The target is a suppressor of fused domain protein from Pseudoclavibacter alba, or possibly one domain of it. Its site combines a helix, nearby strands and loops, with acidic side chains set among aromatic and aliphatic ones.

Target sequence: MSETHETASRLEQYLDYLDELVGDAESGEDRVGSTMKGVPDVLAIDYEDAPEEGLMIGFTYGLSLVTHEDWTKARPELCICVESDDPVWALRIAELAERERGISGFEYGEVFELDDPIAPDTDMDGFFVANPIVMDEPLAIVEVGEDLPIRILGVYPVYASERDYIDEYGVEAFWELDWDPYDPKRSPAI

The starting design is a 64-residue minibinder: MSERERRREAAEATLDVLAGLYRRMRELYKKMLEGEPTEEQRREWRVLLAKASQIGAYFYNEYV

Predicted starting complex, target first:
């Protein structure tokens, strides 16, 4: 009875979308404790061997639970796709989301510096924002009922020198350089 | 050079980059059809596709 009357929660709608988008893959969840009073934790959602064997996809849920003056048509969540079998990448973007929600607008081309390397086997210690590479659509808009839709943004690991390059020349110029966005063990392009 | 001329030149340069990426993808695909694609070829393909997708979205957003 109750299952046939209930509308899916915002989280359930988002997770259903992600499952449909990614398809048949093993998934996991972790969470980042909220530092904001009255705001839920940020979820880190990971998919193994997706979209193809050897890759993993991470998503967040929690960035879109706050407001920002720039978020008038949609609210963001983050995704990452790297050659790895370690869910830590999903956890790290959820930590970024928790740290920056209510502060950053997550503008296209914005760069972020972390205190430490993202993962044990890389010296990359930051991210930049661009369109996601795991989706067929340039804009990843998720309808979540009557609320503003979620817009999934891509975040990409980078070195300090690359953040400086992006700040000076723009993210589009950085995409034109010869570097592999899926390779967490890549050398700096600059 | 005027602002409008600089903007037009920037847009055309971006389109030239995209055209180059698609030519590289076409040439890579022809090699992949000659046998079973190698892991290196598959990796190169997805990198080129990712770059083309990102730069194409940038072009639309900035100039269209």
């Amino acid at each position: 009875m109750s299952e046939t009357h209930e509308t899916a929660s915002r989280l359930e709608q988002y997770l259903d979308y992600l499952d449909e988008l990614v398809g048949d893959a093993e998934s996991g969840e972790d969470r980042v404790g909220s530092t904001m009073k009255g705001v839920p934790d940020v979820l880190a959602i990971d998919y193994e061997d997706a979209p193809e064997e050897g890759l993993m996809i991470g998503f967040t849920y929690g960035l879109s639970l706050v407001t920002h003056e720039d978020w008038t048509k949609a609210r963001p969540e983050l995704c990452i796709c790297v050659e790895s079998d370690d869910p830590v990448w999903a956890l790290r973007i959820a930590e970024l989301a928790e740290r920056e929600r209510g502060i950053s607008g997550f503008e296209y081309g914005e760069v972020f510096e972390l205190d430490d390397p993202i993962a044990p086997d890389t010296d990359m210690d930051g991210f930049f924002v661009a369109n996601p590479i795991v989706m067929d659509e340039p804009l990843a808009i998720v309808e979540v009922g009557e609320d503003l839709p979620i817009r999934i943004l891509g975040v990409y690991p980078v070195y300090a020198s690359e953040r400086d390059y992006i700040d000076e020349y723009g993210v589009e110029a950085f995409w034109e350089l010869d570097w592999d966005p899926y390779d967490p063990k890549r050398s700096p392009a600059i | 050079m005027s602002e409008r001329e600089r903007r037009r030149e920037a847009a055309e340069a971006t389109l030239d980059v995209l055209a180059g990426l698609y030519r590289r993808m076409r040439e890579l695909y022809k090699k992949m059809l000659e046998g079973e694609p190698t892991e290196e070829q598959r990796r190169e393909w997805r990198v080129l596709l990712a770059k083309a997708s990102q730069i194409g979205a940038y072009f639309y957003n900035e100039y269209v």

The binder's second helix does most of the touching. Its R43 and R46 form salt bridges with target E83, and R46 also pairs with target E52. Binder V47, K51, Q54, I55 and Y58 meet the target stretch from E172 to P181, and Q54 also reaches target N131, I133 and Y156. Each step mutates the binder, beginning from the running best. All structures and binding effects here are model predictions, not experimental findings.

## Step 1: positions 43 and 50

When it comes to R to Y at position 43 and A to S at position 50, predicted binding gets much worse. S50 hydrogen-bonds to target Y182, but Y43 trades the salt bridge with target E83 for a hydrogen bond to D180. Binder R46 loses E83 too, so the loss of charge pairing is a likely cost.

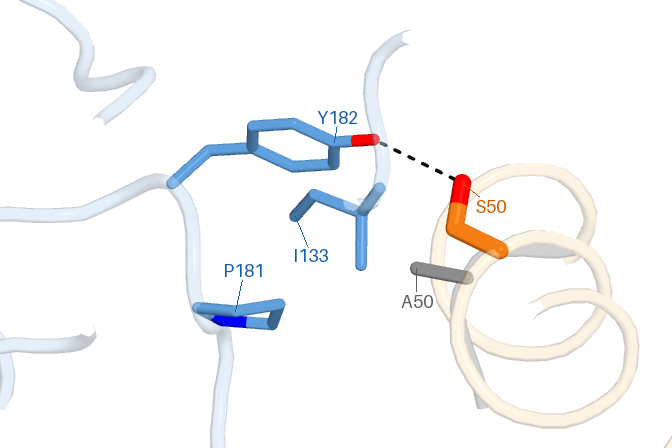
A to S at position 50 beside target I133, P181 and Y182, with the old side chain gray, the new one orange and target residues blue. Only one of the repeated predictions is pictured each time, with dashes for its possible hydrogen bonds; some don't hold up in repeat predictions, and the text doesn't count them.

## Step 2: positions 46 and 51

After R to L at position 46 and K to Y at position 51, the binder is predicted to hold on far more loosely than the running best. Leucine cannot pair with target E52 and E83. Y51 still lies against target W175, but of lysine's hydrogen bonds to the backbone of W175, L177 and W179, only the last remains. Either loss could matter.

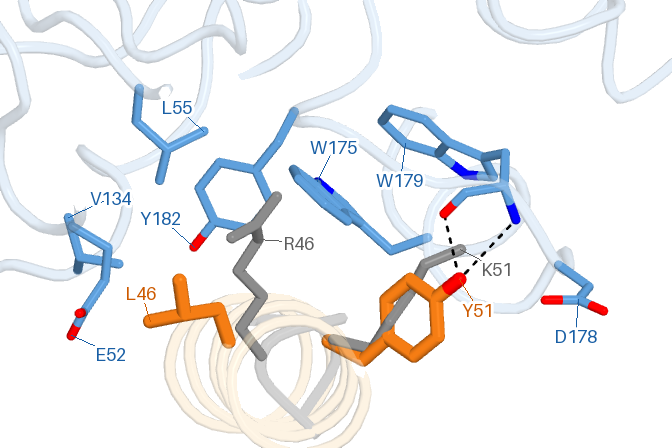
R to L at position 46 and K to Y at position 51, with target E52, L55, W175, W179 and Y182.

## Step 3: positions 51 and 54

The predicted affinity conferred by K to R at position 51 and Q to R at position 54 trails that of the running best by a wide margin. R51 gains a salt bridge with target D178 but leaves W175 and W179, while R54 gives up target I133 and Y156. Arginine's broad, flat tip may fit poorly where lysine's compact amine reaches several backbone oxygens.

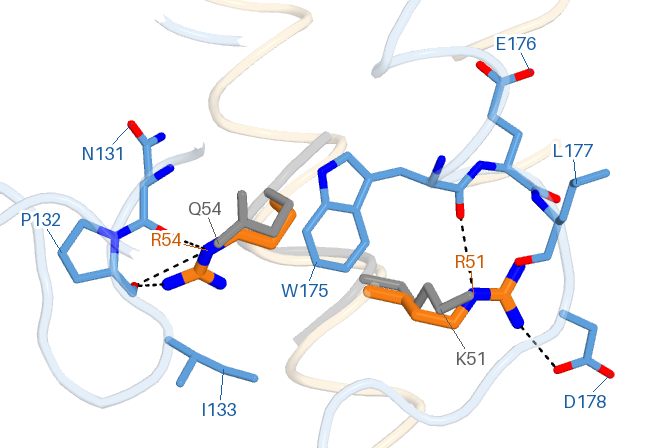
K to R at position 51 and Q to R at position 54, with target N131, I133, W175, L177 and D178.

## Step 4: positions 14 and 63

As a result of T to I at position 14 and Y to F at position 63, predicted affinity is lost. Neither original residue has a steady target contact. I14, on the first helix, now touches target E172, while F63 stays clear. Binder Y58 loses E172 and I55 loses target E176, so the new contact may come at their expense.

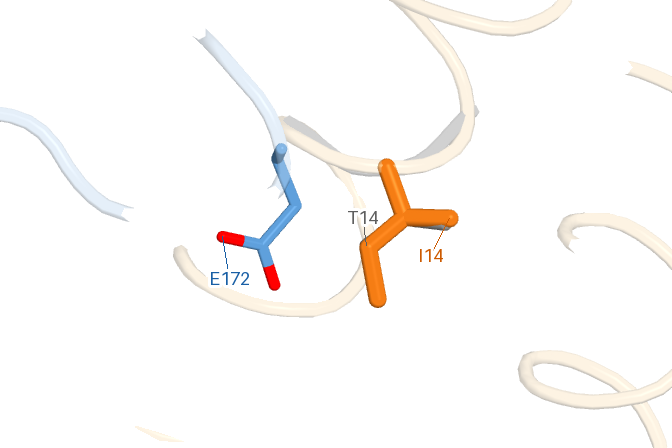
T to I at position 14 near target E172, with the old binder laid onto the new pose.

## Step 5: positions 43 and 54

Mutating R to Y at position 43 and Q to L at position 54 leaves the predicted hold much looser. L54 keeps glutamine's packing against target N131, I133 and W175, without its hydrogen bonds. As in step 1, Y43 turns to target D180 and both salt bridges to E83 disappear, casting suspicion on the shared tyrosine.

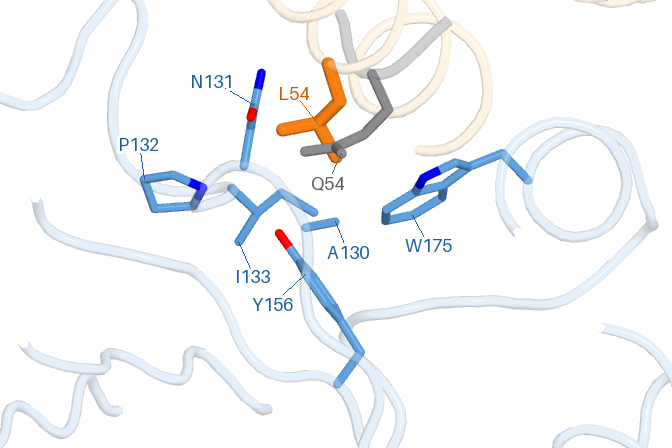
Q to L at position 54, with target N131, I133, Y156 and W175.

## Step 6: positions 43 and 47

With R to K at position 43 and V to H at position 47, predicted binding gets worse. K43 preserves the salt bridge with target E83. H47 hydrogen-bonds to the backbone of target W179 but gives up valine's contact with P181, and binder Q54 slips off target I133. A compact nonpolar side chain may sit better against this loop.

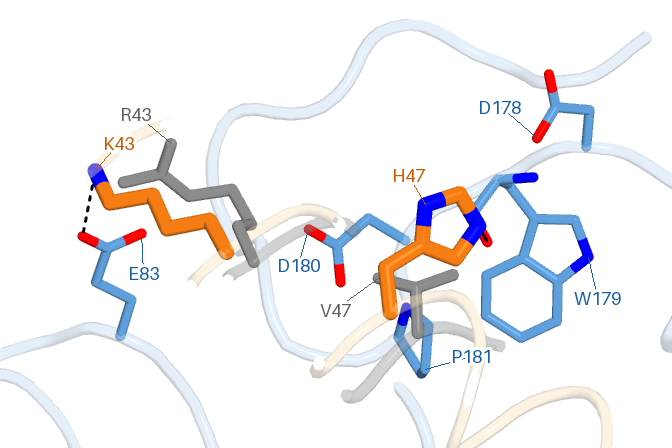
R to K at position 43 and V to H at position 47, with target E83, W179, D180 and P181.

## Step 7: positions 54 and 55

After Q to M at position 54 and I to K at position 55, the binder is expected to hold on about as tightly as the running best. M54 retains the packing on target N131, I133 and W175 but loses the hydrogen bonds. K55 leaves W175 and forms salt bridges with target E172 and E176. Gains and losses may cancel, and neither mutation is kept.

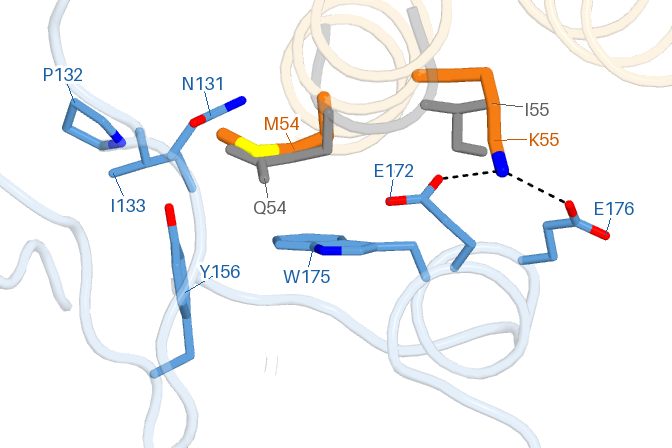
Q to M at position 54 and I to K at position 55, with target N131, I133, E172, W175 and E176.

## Step 8: positions 12 and 36

The computed affinity conferred by E to L at position 12 and E to P at position 36 trails that of the running best. These first-helix and loop positions have no steady target contact before or after. Elsewhere, binder Q54 loses its hydrogen bond to target N131 while binder R24 gains a salt bridge to D178. Any effect seems indirect.

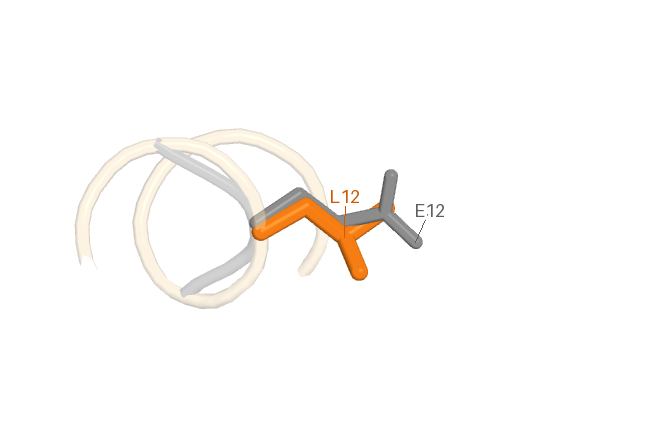
E to L at position 12, with the old binder laid onto the new pose and no target residue close enough to draw.

## Step 9: positions 43 and 50

As a result of R to N at position 43 and A to F at position 50, much predicted affinity is lost. Where alanine only grazes the target, F50 packs against its I133, Y156, W175 and P181. However, binder Q54 loses I133, which suggests crowding, and neutral N43 exchanges the salt bridge with target E83 for a hydrogen bond to D180.

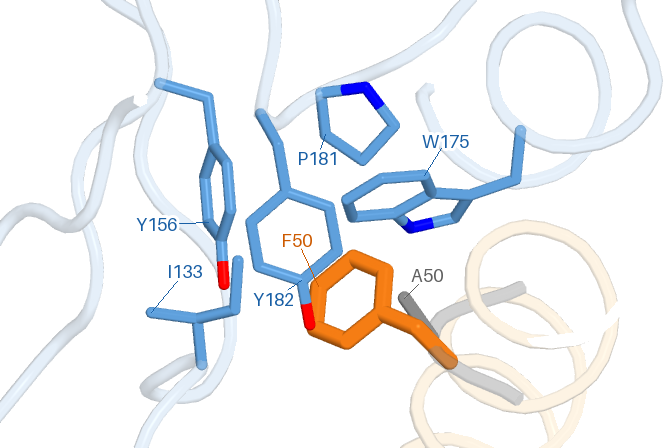
A to F at position 50, with target I133, Y156, W175, P181 and Y182.

## Step 10: positions 47 and 55

Changing V to H at position 47 and I to M at position 55 leaves the modelled hold far looser. The complex has no reliable arrangement, so new contacts cannot be read. The mutations replace branched side chains that rest on target D180 and P181 and on W175 and E176, respectively. Histidine at 47 is shared with the setback in step 6.

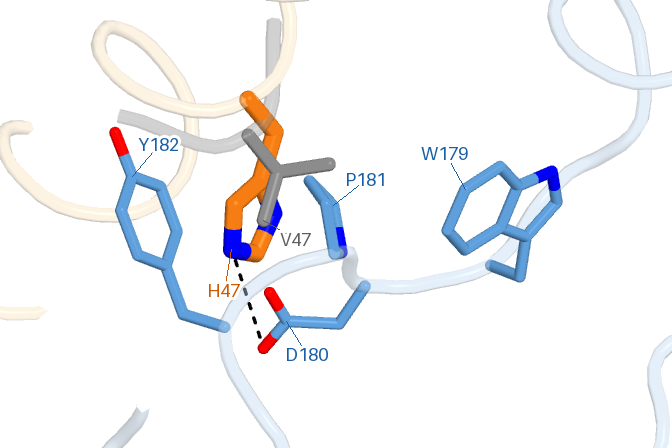
V to H at position 47, with target W179, D180, P181 and Y182.

## Step 11: positions 51 and 58

When it comes to K to E at position 51 and Y to W at position 58, predicted binding gets much worse. The binder's placement is too uncertain to assign contacts. Glutamate cannot donate lysine's hydrogen bonds to the target backbone and brings negative charge to an acidic region, while tryptophan adds bulk where tyrosine meets target E172.

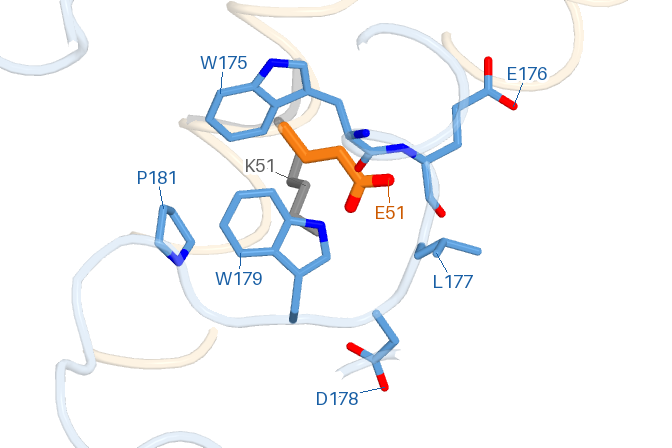
K to E at position 51 near target W175, L177, D178 and W179, with the variant laid onto the earlier design's pose.

## Step 12: positions 55 and 57

After I to Y at position 55 and A to T at position 57, the binder is predicted to grip far more loosely than the running best. Y55 keeps target W175 and hydrogen-bonds to E172 and E176. T57 packs against target N131 and L139, where alanine only brushes N131. Binder Q54 loses target I133, but the contacts do little to explain so large a drop.

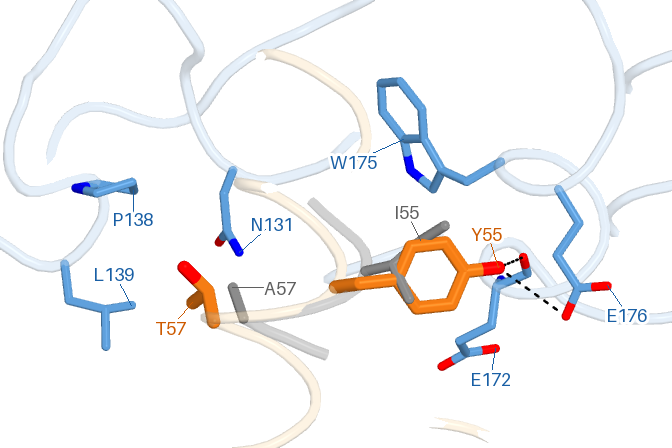
I to Y at position 55 and A to T at position 57, with target N131, L139, E172, W175 and E176.

## Step 13: positions 39 and 58

The predicted affinity conferred by E to K at position 39 and Y to F at position 58 exceeds that of the running best. F58 packs against target E172 as tyrosine does, so the hydroxyl appears dispensable. Position 39 makes no steady contact either way, though a positive charge may suit the acidic target from a distance. Their contributions cannot be separated, and both join the running best.

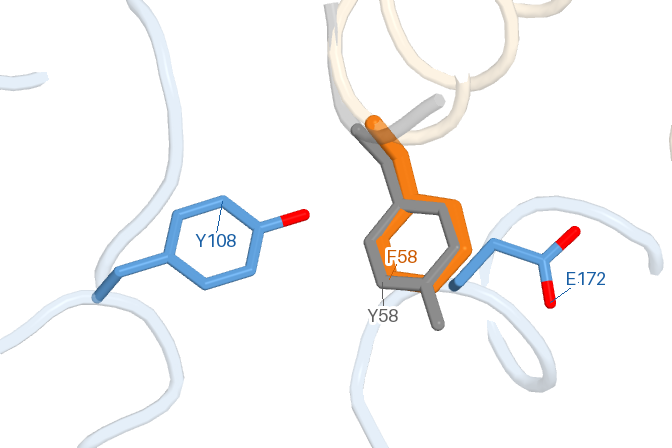
Y to F at position 58, with target Y108 and E172.

## Step 14: positions 47 and 51

As a result of V to Y at position 47 and K to Y at position 51, a great deal of predicted affinity is lost. No dependable binding geometry emerges. These rings, a helical turn apart, may be too bulky for the target loop around W179 and P181, and lysine's backbone-binding amine is gone.

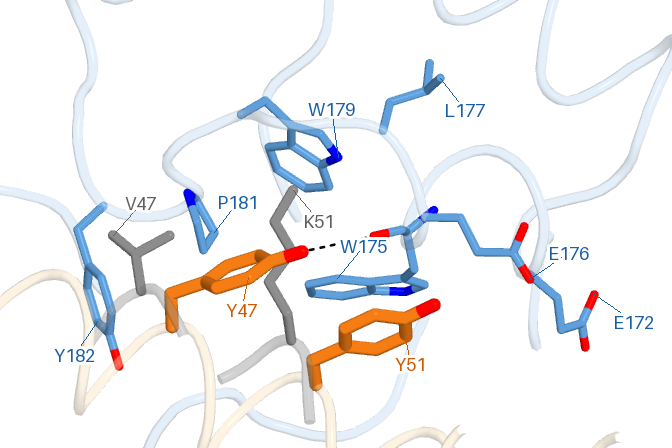
V to Y at position 47 and K to Y at position 51, with target W175, L177, W179 and P181.

## Step 15: positions 9 and 29

Mutating E to A at position 9 and Y to R at position 29 leaves the predicted hold tighter. Both lie on the first helix without steady target contacts, old or new, so contacts do not explain the gain. Alanine favors helices, and both mutations make the binder more positive, which may help. Both are carried forward.

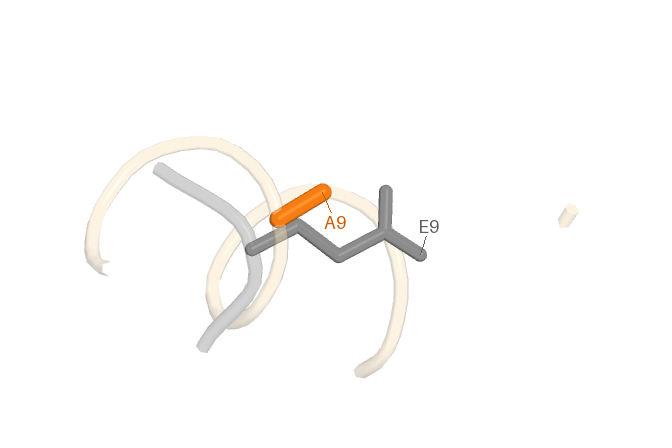
E to A at position 9, with no target residue close enough to draw.

## Step 16: positions 43 and 57

With R to D at position 43 and A to P at position 57, predicted binding gets much worse. The binder adopts a different pose. D43 loses target E83, which it would be expected to repel. P57 touches target Y108 instead of lying near N131, and proline may distort the second helix.

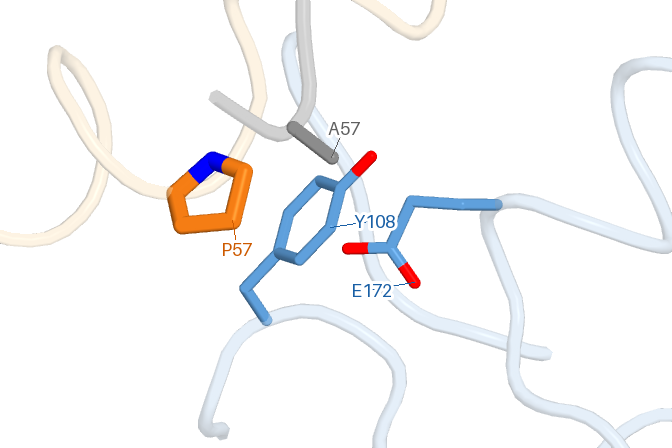
A to P at position 57 near target Y108 and E172, with the old binder laid onto the new pose.

## Step 17: positions 43 and 58

After R to K at position 43 and F to W at position 58, the modelled grip is far looser than that of the running best. The binder shifts: position 43 loses target E83, position 58 loses E172, and Q54 loses its hydrogen bond to target Y156. Since lysine reaches E83 in step 6, the larger ring is a plausible cause.

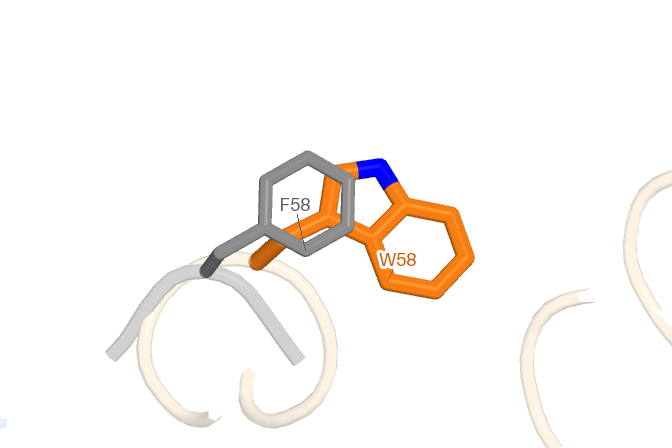
F to W at position 58, with the old binder laid onto the new pose and no target residue close enough to draw.

## Step 18: positions 50 and 58

The predicted affinity conferred by A to Y at position 50 and F to R at position 58 falls far short of the running best. The complex cannot be placed with confidence. Tyrosine may overfill the space where alanine now meets target I133, and arginine removes the ring that rests on target E172.

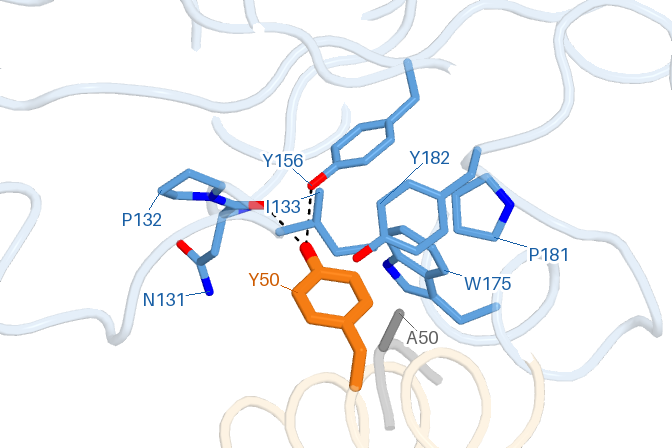
A to Y at position 50, with target I133, Y156, W175, P181 and Y182.

## The overall best and what the target wants

The overall best comes from step 15: MSERERRRAAAEATLDVLAGLYRRMRELRKKMLEGEPTKEQRREWRVLLAKASQIGAFFYNEYV

It carries E to A at position 9, Y to R at position 29, E to K at position 39 and Y to F at position 58. It is predicted to bind better than the start, through a confidently modelled and largely unchanged interface.

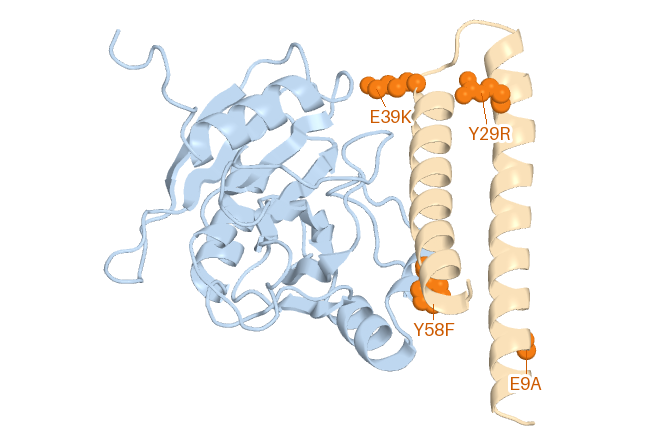
The final complex, with the target pale blue, the binder pale orange and side chains that differ from the start as orange spheres.

Because mutations come in pairs, preferences at single positions remain inferences. The predictions favor arginines at binder positions 43 and 46, facing target E83 and E52, and lysine at 51, bonding to the backbone of target W175, L177 and W179. They favor compact valine at 47 against target P181, small alanine at 50 beside I133, and phenylalanine at 58 against E172. Glutamine at 54 and isoleucine at 55 suit the surface around target W175, although methionine and lysine together do about as well. Away from the interface, a more positive charge accompanies both improvements.

The predictions disfavor neutral or acidic residues at 43, replacing K51, rings at 47 or 50, tryptophan at 58 and proline within the second helix. They give little reason to seek extra contacts that displace the existing salt bridges and close packing.